Interviewer: The target is Cas4, a CRISPR-associated exonuclease from the TACK group, possibly just one domain of it: MKRRSTSSEEEPGYITVVDVRDYAYCPNIVYFTKVLHIKERVTEAMEYGKEQHEKPSLAPIMPRLKPAKIMEAVELRSNKLKLVGKVDYVILTRHGEYIPVEVKWSDPEVRGGPKRHHKIQLAAYALLLEEHFKTTVKRALIYYSRAHRLIELPLSNADKREAKEILGKVQKIVESETFPKARRKGNCNTCGYRSFCQEGFMESSLYK

The starting design is a 72-residue minibinder: MEEELKLLEKLVEMPEEEQKGYSEYIKGEYEEFKKESPSSAIIAHIVIQHMLQSDDAEQSLSIFRKLVKNFG

Backbone model:
């Protein structure tokens, strides 16, 4: 069957929201995926997460949200930003508010907040929603299904600016095909590209 | 660097059925490879890891060429 490619299909000059998230986790991942086209190794957690990727329970927040519509697998693009993405859910409230929702098979931060790269991902979705629906997106929802935690997070203008800045950095990596200079290492223990990053050589002067 | 890159070029261009054995040889010499040419060691590691995880020889060659352009 010929499968129609959607928001993840690579178009000339377009970056995906996943690429922006991956940069926020570690710039090296963007080089591996977008320049070298290396596929991430599938883990047991990733397979389990696929099986658990069902609609999150919104019951705890539903009375407050007063939804008029729940849209699933919403594909969005911006020709202005050269950005595409597919958000798991978008809630339209009775009062006209658009709220992006993502489901993750992972845990939140130790203090109970969202992981930074997930917040950046949601900020990038907010940029796409604002352009598409001509609105302001002020918050998002993220459901950490492994921890059974639904988190409402505010999205400031500073968060959206940071997502735009990261988008520009991703574009530079893709256009130049130059290995990025890593400022700090993310959580390498859970990185699906760890096998390509032997200890020590990513910190050599060759990467400066 | 040139000698190490020639070994890697030979690796990515040889028949697929021979690549695994040659990759294991280079891995066994990796610390000496790294000592002689840190750039070539980085290239070797990424290319060999890709060859061990994928049967896509055309992509392994593409990866090699891009890494040589970046690190070479």
């Amino acid at each position: 069957m010929k499968r129609r490619s959607t928001s993840s299909e690579e178009e000339p000059g377009y970056i995906t929201v996943v690429d922006v998230r991956d940069y926020a986790y570690c710039p090296n991942i963007v080089y591996f995926t977008k320049v070298l086209h290396i596929k991430e190794r599938v883990t047991e957690a990733m397979e389990y997460g696929k099986e658990q990727h069902e609609k999150p329970s919104l019951a705890p927040i539903m009375p407050r949200l007063k939804p008029a519509k729940i849209m699933e697998a919403v594909e969005l693009r911006s020709n202005k930003l050269k950005l595409v993405g597919k958000v798991d859910y978008v809630i339209l409230t009775r009062h006209g508010e658009y709220i992006p929702v993502e489901v993750k098979w992972s845990d939140p931060e130790v203090r109970g907040g969202p992981k930074r790269h997930h917040k950046i991902q949601l900020a990038a979705y907010a940029l796409l929603l604002e352009e598409h629906f001509k609105t302001t997106v002020k918050r998002a929802l993220i459901y950490y299904s492994r921890a059974h935690r639904l988190i409402e997070l505010p999205l400031s203008n500073a968060d959206k600016r940071e997502a735009k800045e990261i988008l520009g950095k991703v574009q530079k990596i893709v256009e130049s095909e130059t290995f990025p200079k890593a400022r700090r290492k993310g959580n390498c223990n859970t990185c699906g590209y760890r096998s390509f990053c032997q200890e020590g050589f990513m910190e050599s002067s060759l990467y400066k | 660097m040139e000698e190490e890159l020639k070994l890697l070029e030979k690796l990515v261009e040889m028949p697929e059925e021979e690549q695994k054995g040659y990759s294991e040889y280079i891995k066994g010499e990796y610390e000496e490879f790294k000592k002689e040419s840190p750039s070539s060691a980085i290239i070797a590691h990424i290319v060999i890891q890709h060859m061990l995880q994928s049967d896509d020889a055309e992509q392994s060659l593409s990866i090699f060429r891009k890494l040589v352009k970046n690190f070479g």

How does it sit?

Designer: Mainly on its third and fourth helices. Helix 3 lays I42, H45, I46, Q49 and Q53 along the target's S195 to F201 stretch. Helix 4 uses Q59, I63, K66 and L67 around the target's Y31 and V35 to I38, while its end reaches the target's E177 to F179. Nothing here is measured in a lab: the structures are modelled, and each effect is judged from the predicted interface.

Interviewer: The opening round mutates Y to H at position 30 and K to M at position 66. What happens?

Designer: Computed binding goes down sharply, and the model cannot place the binder reliably. Originally, Y30 in helix 2 hydrogen-bonds to the target's Q198, while K66 contacts the target's V35 and L36 and forms a salt bridge with E177. Uncharged methionine cannot make that bridge, though either mutation could be responsible.

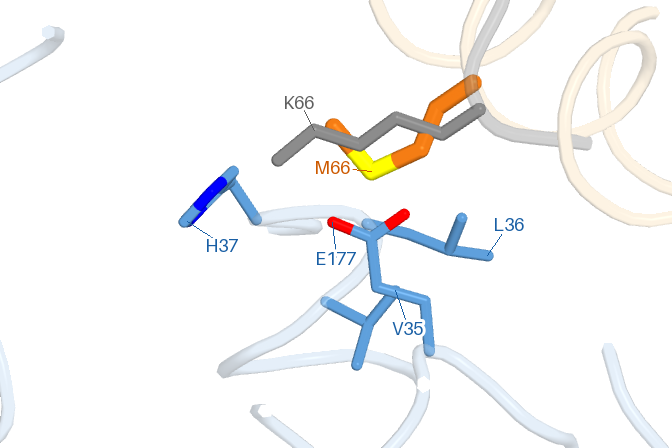
K to M at position 66 near the target's V35, L36 and E177, with the old side chain gray, the new one orange and target residues blue. Here and below, any dashes link polar atoms that lie close in one sampled model; the description keeps to bonds found in a majority of the models.

Interviewer: What about Y to K at position 30, with L to Y at position 67?

Designer: Computed binding falls a long way, leaving no dependable pose. L67 rests against the target's Y31 and L36, where a bigger ring with a hydroxyl may not fit. Position 30 also loses its ring, so the cause is uncertain.

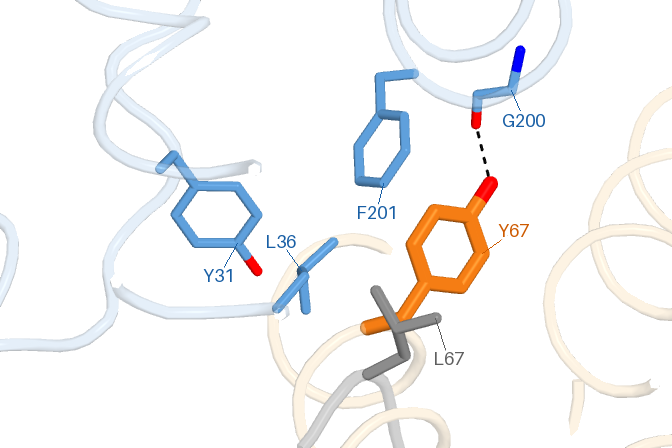
L to Y at position 67, beside the target's Y31, L36 and F201.

Interviewer: And I to A at position 42, with F to H at position 71?

Designer: Computed binding drops steeply, and the placement becomes uncertain. In the starting design, I42 meets the target's F201, and F71 its F179. Both replacements offer less hydrophobic surface to those rings, which plausibly matters.

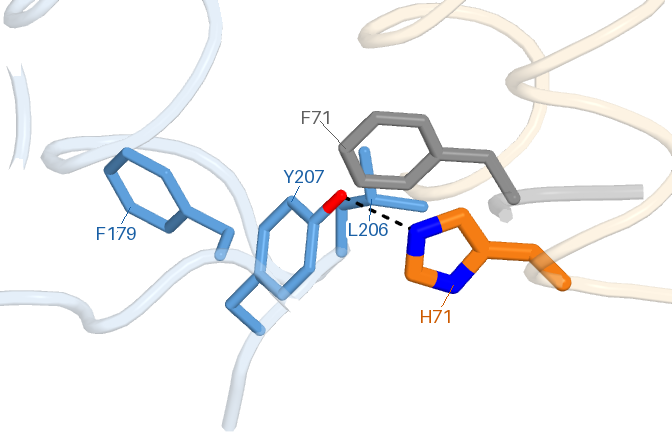
F to H at position 71, with the target's F179, L206 and Y207.

Interviewer: Next come Q to L at position 49 and L to R at position 67.

Designer: Computed binding goes far down, with no trustworthy pose. Q49 lies against the target's S195 and F196, and leucine removes its polar tip. Arginine brings a charge to L67's hydrophobic spot, which looks costly but is not tested alone.

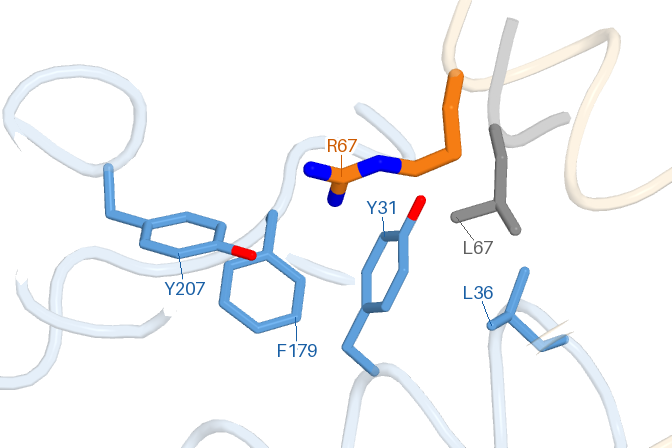
L to R at position 67, overlaid on the earlier pose near the target's Y31 and L36.

Interviewer: How about I to P at position 42 and Q to E at position 59?

Designer: The pair sends computed binding sharply down, and the model finds no settled arrangement. Proline may distort helix 3 where it meets the target's F201. Q59 hydrogen-bonds to the backbone of the target's L36 and H37, and glutamate cannot donate such bonds.

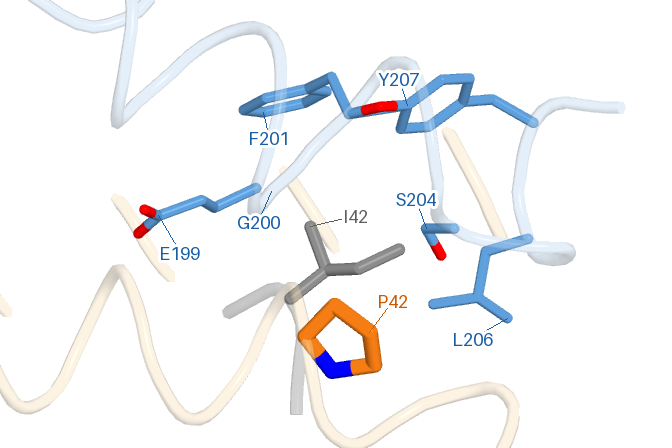
I to P at position 42, near the target's G200, F201 and S204.

Interviewer: What follows from K to W at position 66 and F to W at position 71?

Designer: A large fall in computed binding, without a credible pose. The salt bridge to the target's E177 becomes impossible, and two bulky rings may crowd the end of helix 4.

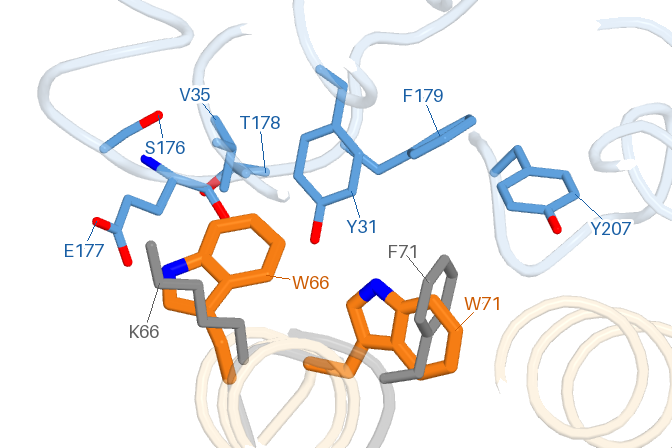
K to W at position 66 and F to W at position 71, overlaid on the earlier pose near the target's V35, E177 and F179.

Interviewer: Take H to S at position 45, with N to Y at position 70.

Designer: Computed binding goes down heavily, and the pose is unreliable. H45 hydrogen-bonds to the target's S195 backbone and contacts its F196, Q198 and F201, a span serine probably cannot cover. Tyrosine may also be too large where N70 meets the target's T178 and F179.

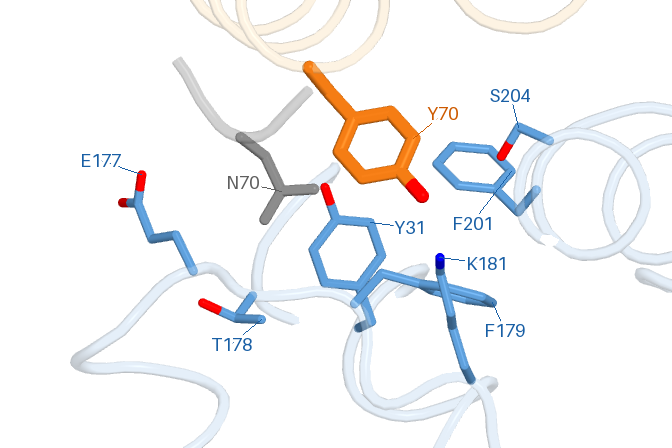
N to Y at position 70, with the target's E177, T178 and F179.

Interviewer: And Y to A at position 30, with Q to D at position 49?

Designer: Computed binding ends up much lower, with no clear placement, so the starting design remains the current lead. Alanine removes the ring at 30, and aspartate puts a shorter, charged side chain by the target's F196. Either could hurt.

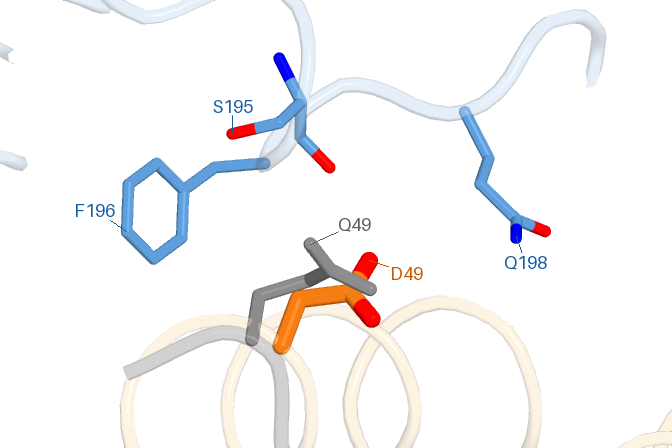
Q to D at position 49, overlaid on the earlier pose beside the target's S195, F196 and Q198.

Interviewer: What about Y to F at position 30 and N to Q at position 70?

Designer: Computed binding goes up greatly, and both mutations carry forward into the current lead. F30 loses the hydrogen bond to the target's Q198 and makes no lasting target contact, so that bond appears dispensable. Q70, like asparagine, touches the target's T178 and F179 and bonds to F179's backbone. These contacts don't explain the gain.

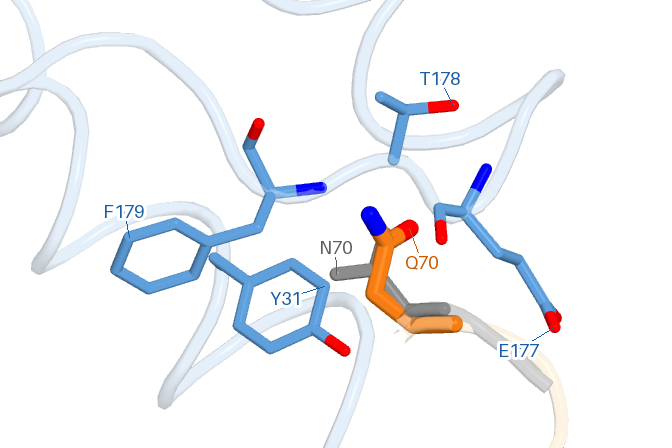
N to Q at position 70, near the target's Y31, T178 and F179.

Interviewer: Now Q to K at position 53 and D to S at position 56?

Designer: Computed binding holds about level, so the current lead stays. K53 leans on the target's F196 as glutamine does, perhaps because both have long stems. Position 56, in a loop, makes no consistent target contact either way.

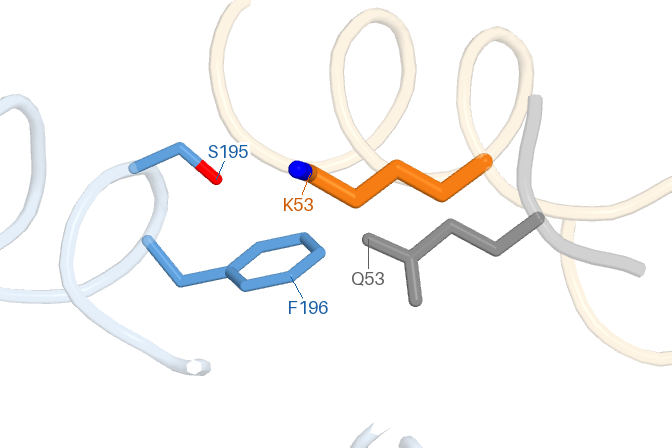
Q to K at position 53, beside the target's S195 and F196.

Interviewer: How do Q to L at position 59 and K to L at position 66 fare?

Designer: Computed binding plunges, and no reliable pose remains. The leucine side chains cannot supply the hydrogen bonds to the target's V35 to H37 backbone or the salt bridge to its E177. Those polar links seem important, though they go together here.

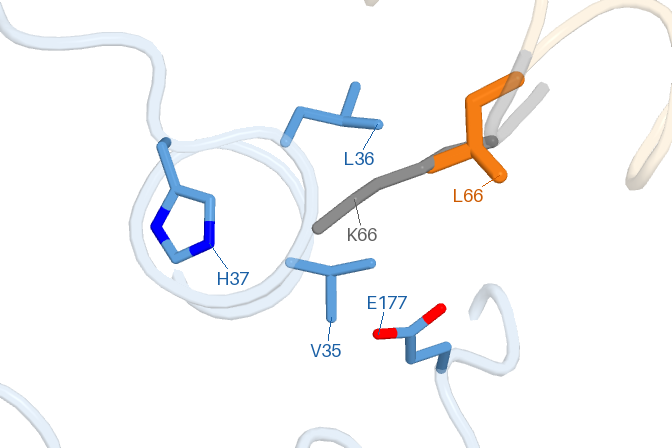
K to L at position 66, overlaid on the earlier pose near the target's V35, L36 and E177.

Interviewer: And H to E at position 50, with I to L at position 63?

Designer: Computed binding goes down, a plain loss. Position 50 only grazes the target's I38 and F196 before and after, and L63 keeps isoleucine's contacts with its L36 and I38. The binder's K66 slips off the target's V35. A negative charge near hydrophobic residues, or the altered branching, might be the cause.

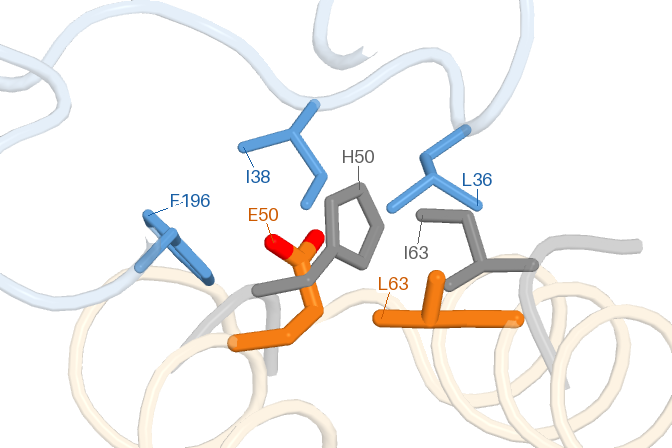
I to L at position 63 and H to E at position 50, with the target's L36, I38 and F196.

Interviewer: What about S to A at position 39 and Q to L at position 70?

Designer: Up goes computed binding, clearly, making this the current lead with both mutations kept. The pose shifts. A39, in helix 3, brushes the target's L206, whereas serine has no regular contact. L70 gives up the target's T178 and F179, including the backbone bond, and rests against its E177. The binder's I42 gains the target's G200, and H45 moves toward its E199. Both new residues favor helices, which may help.

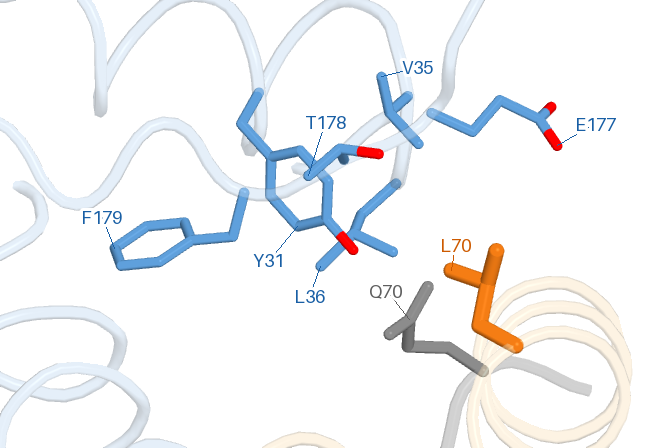
Q to L at position 70, among the target's V35, E177, T178 and F179.

Interviewer: Then A to S at position 39, with L to N at position 52?

Designer: Computed binding goes down a great deal. Serine still brushes the target's L206, and neither residue at 52 holds a target contact, but the binder's F71 loses the target's F201. Since earlier leads tolerate S39, asparagine may be unsettling helix 3, though that is only an inference.

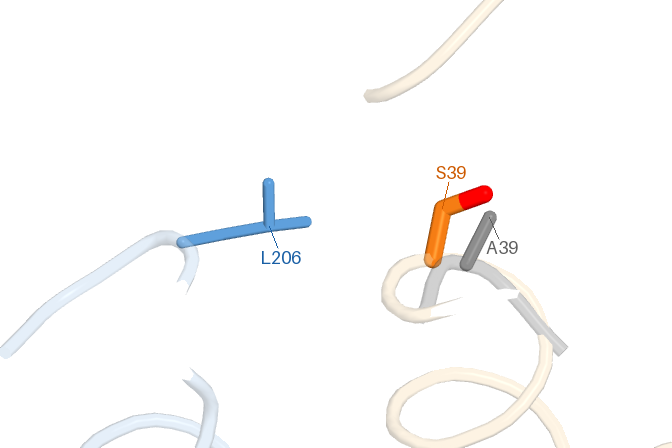
A to S at position 39, next to the target's L206.

Interviewer: And I to V at position 46, with S to D at position 54?

Designer: The result is a steep decline in computed binding. I46 spans the target's F196 and F201, while the shorter valine reaches only F201. The binder's Q53 also loses F196, and F71 loses F201. Lost packing is a plausible cause, although D54, in a loop without lasting target contact, could contribute.

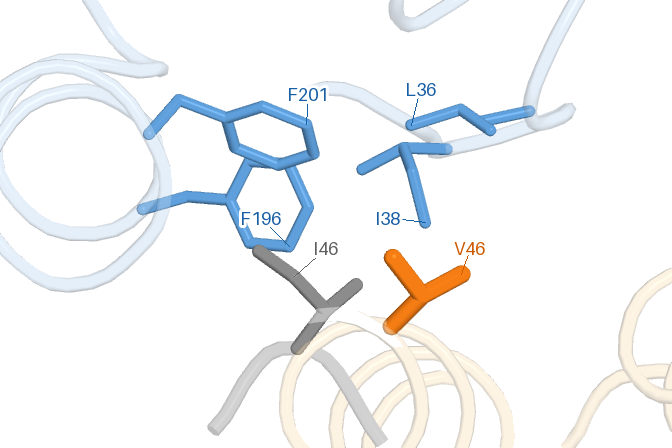
I to V at position 46, with the target's I38, F196 and F201.

Interviewer: Which design comes out best overall?

Designer: The one with Y to F at position 30, S to A at position 39 and N to L at position 70. Its computed binding is far above the start's, and its interface is confidently predicted: MEEELKLLEKLVEMPEEEQKGYSEYIKGEFEEFKKESPASAIIAHIVIQHMLQSDDAEQSLSIFRKLVKLFG

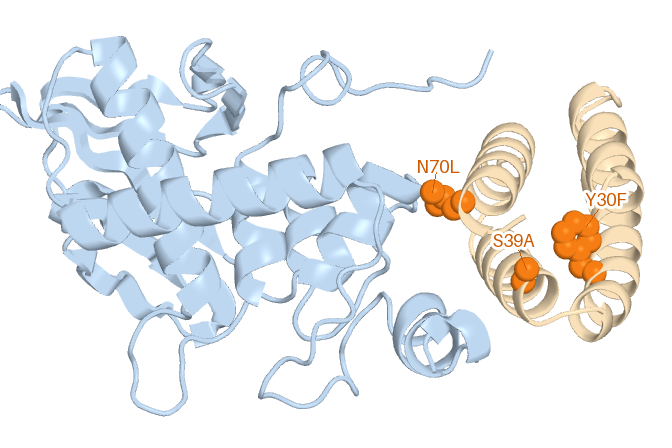
The final complex, with the target pale blue, the binder pale orange and side chains that differ from the start as orange spheres.

Interviewer: So what does this target want from a binder?

Designer: The predictions favor hydrophobic cover with a few polar anchors, although paired mutations leave individual contributions uncertain. On helix 3, that means full-sized aliphatic I42 and I46 against the target's F196, G200 and F201, with H45 and Q53 hydrogen-bonding around its S195 and Q49 lying alongside. On helix 4, I63 and L67 cover the target's I38 and L36, and F71 meets its F201, L206 and Y207. Q59 bonds to the target's H37 backbone, and K66 supplies a positive charge for its E177.

The best model also has phenylalanine at binder position 30, alanine at 39 and leucine at 70. The predictions argue against shrinking the hydrophobic contacts, putting charge or extra bulk at 67, removing the polar groups at 59 and 66, or placing residues that weaken helices within helix 3.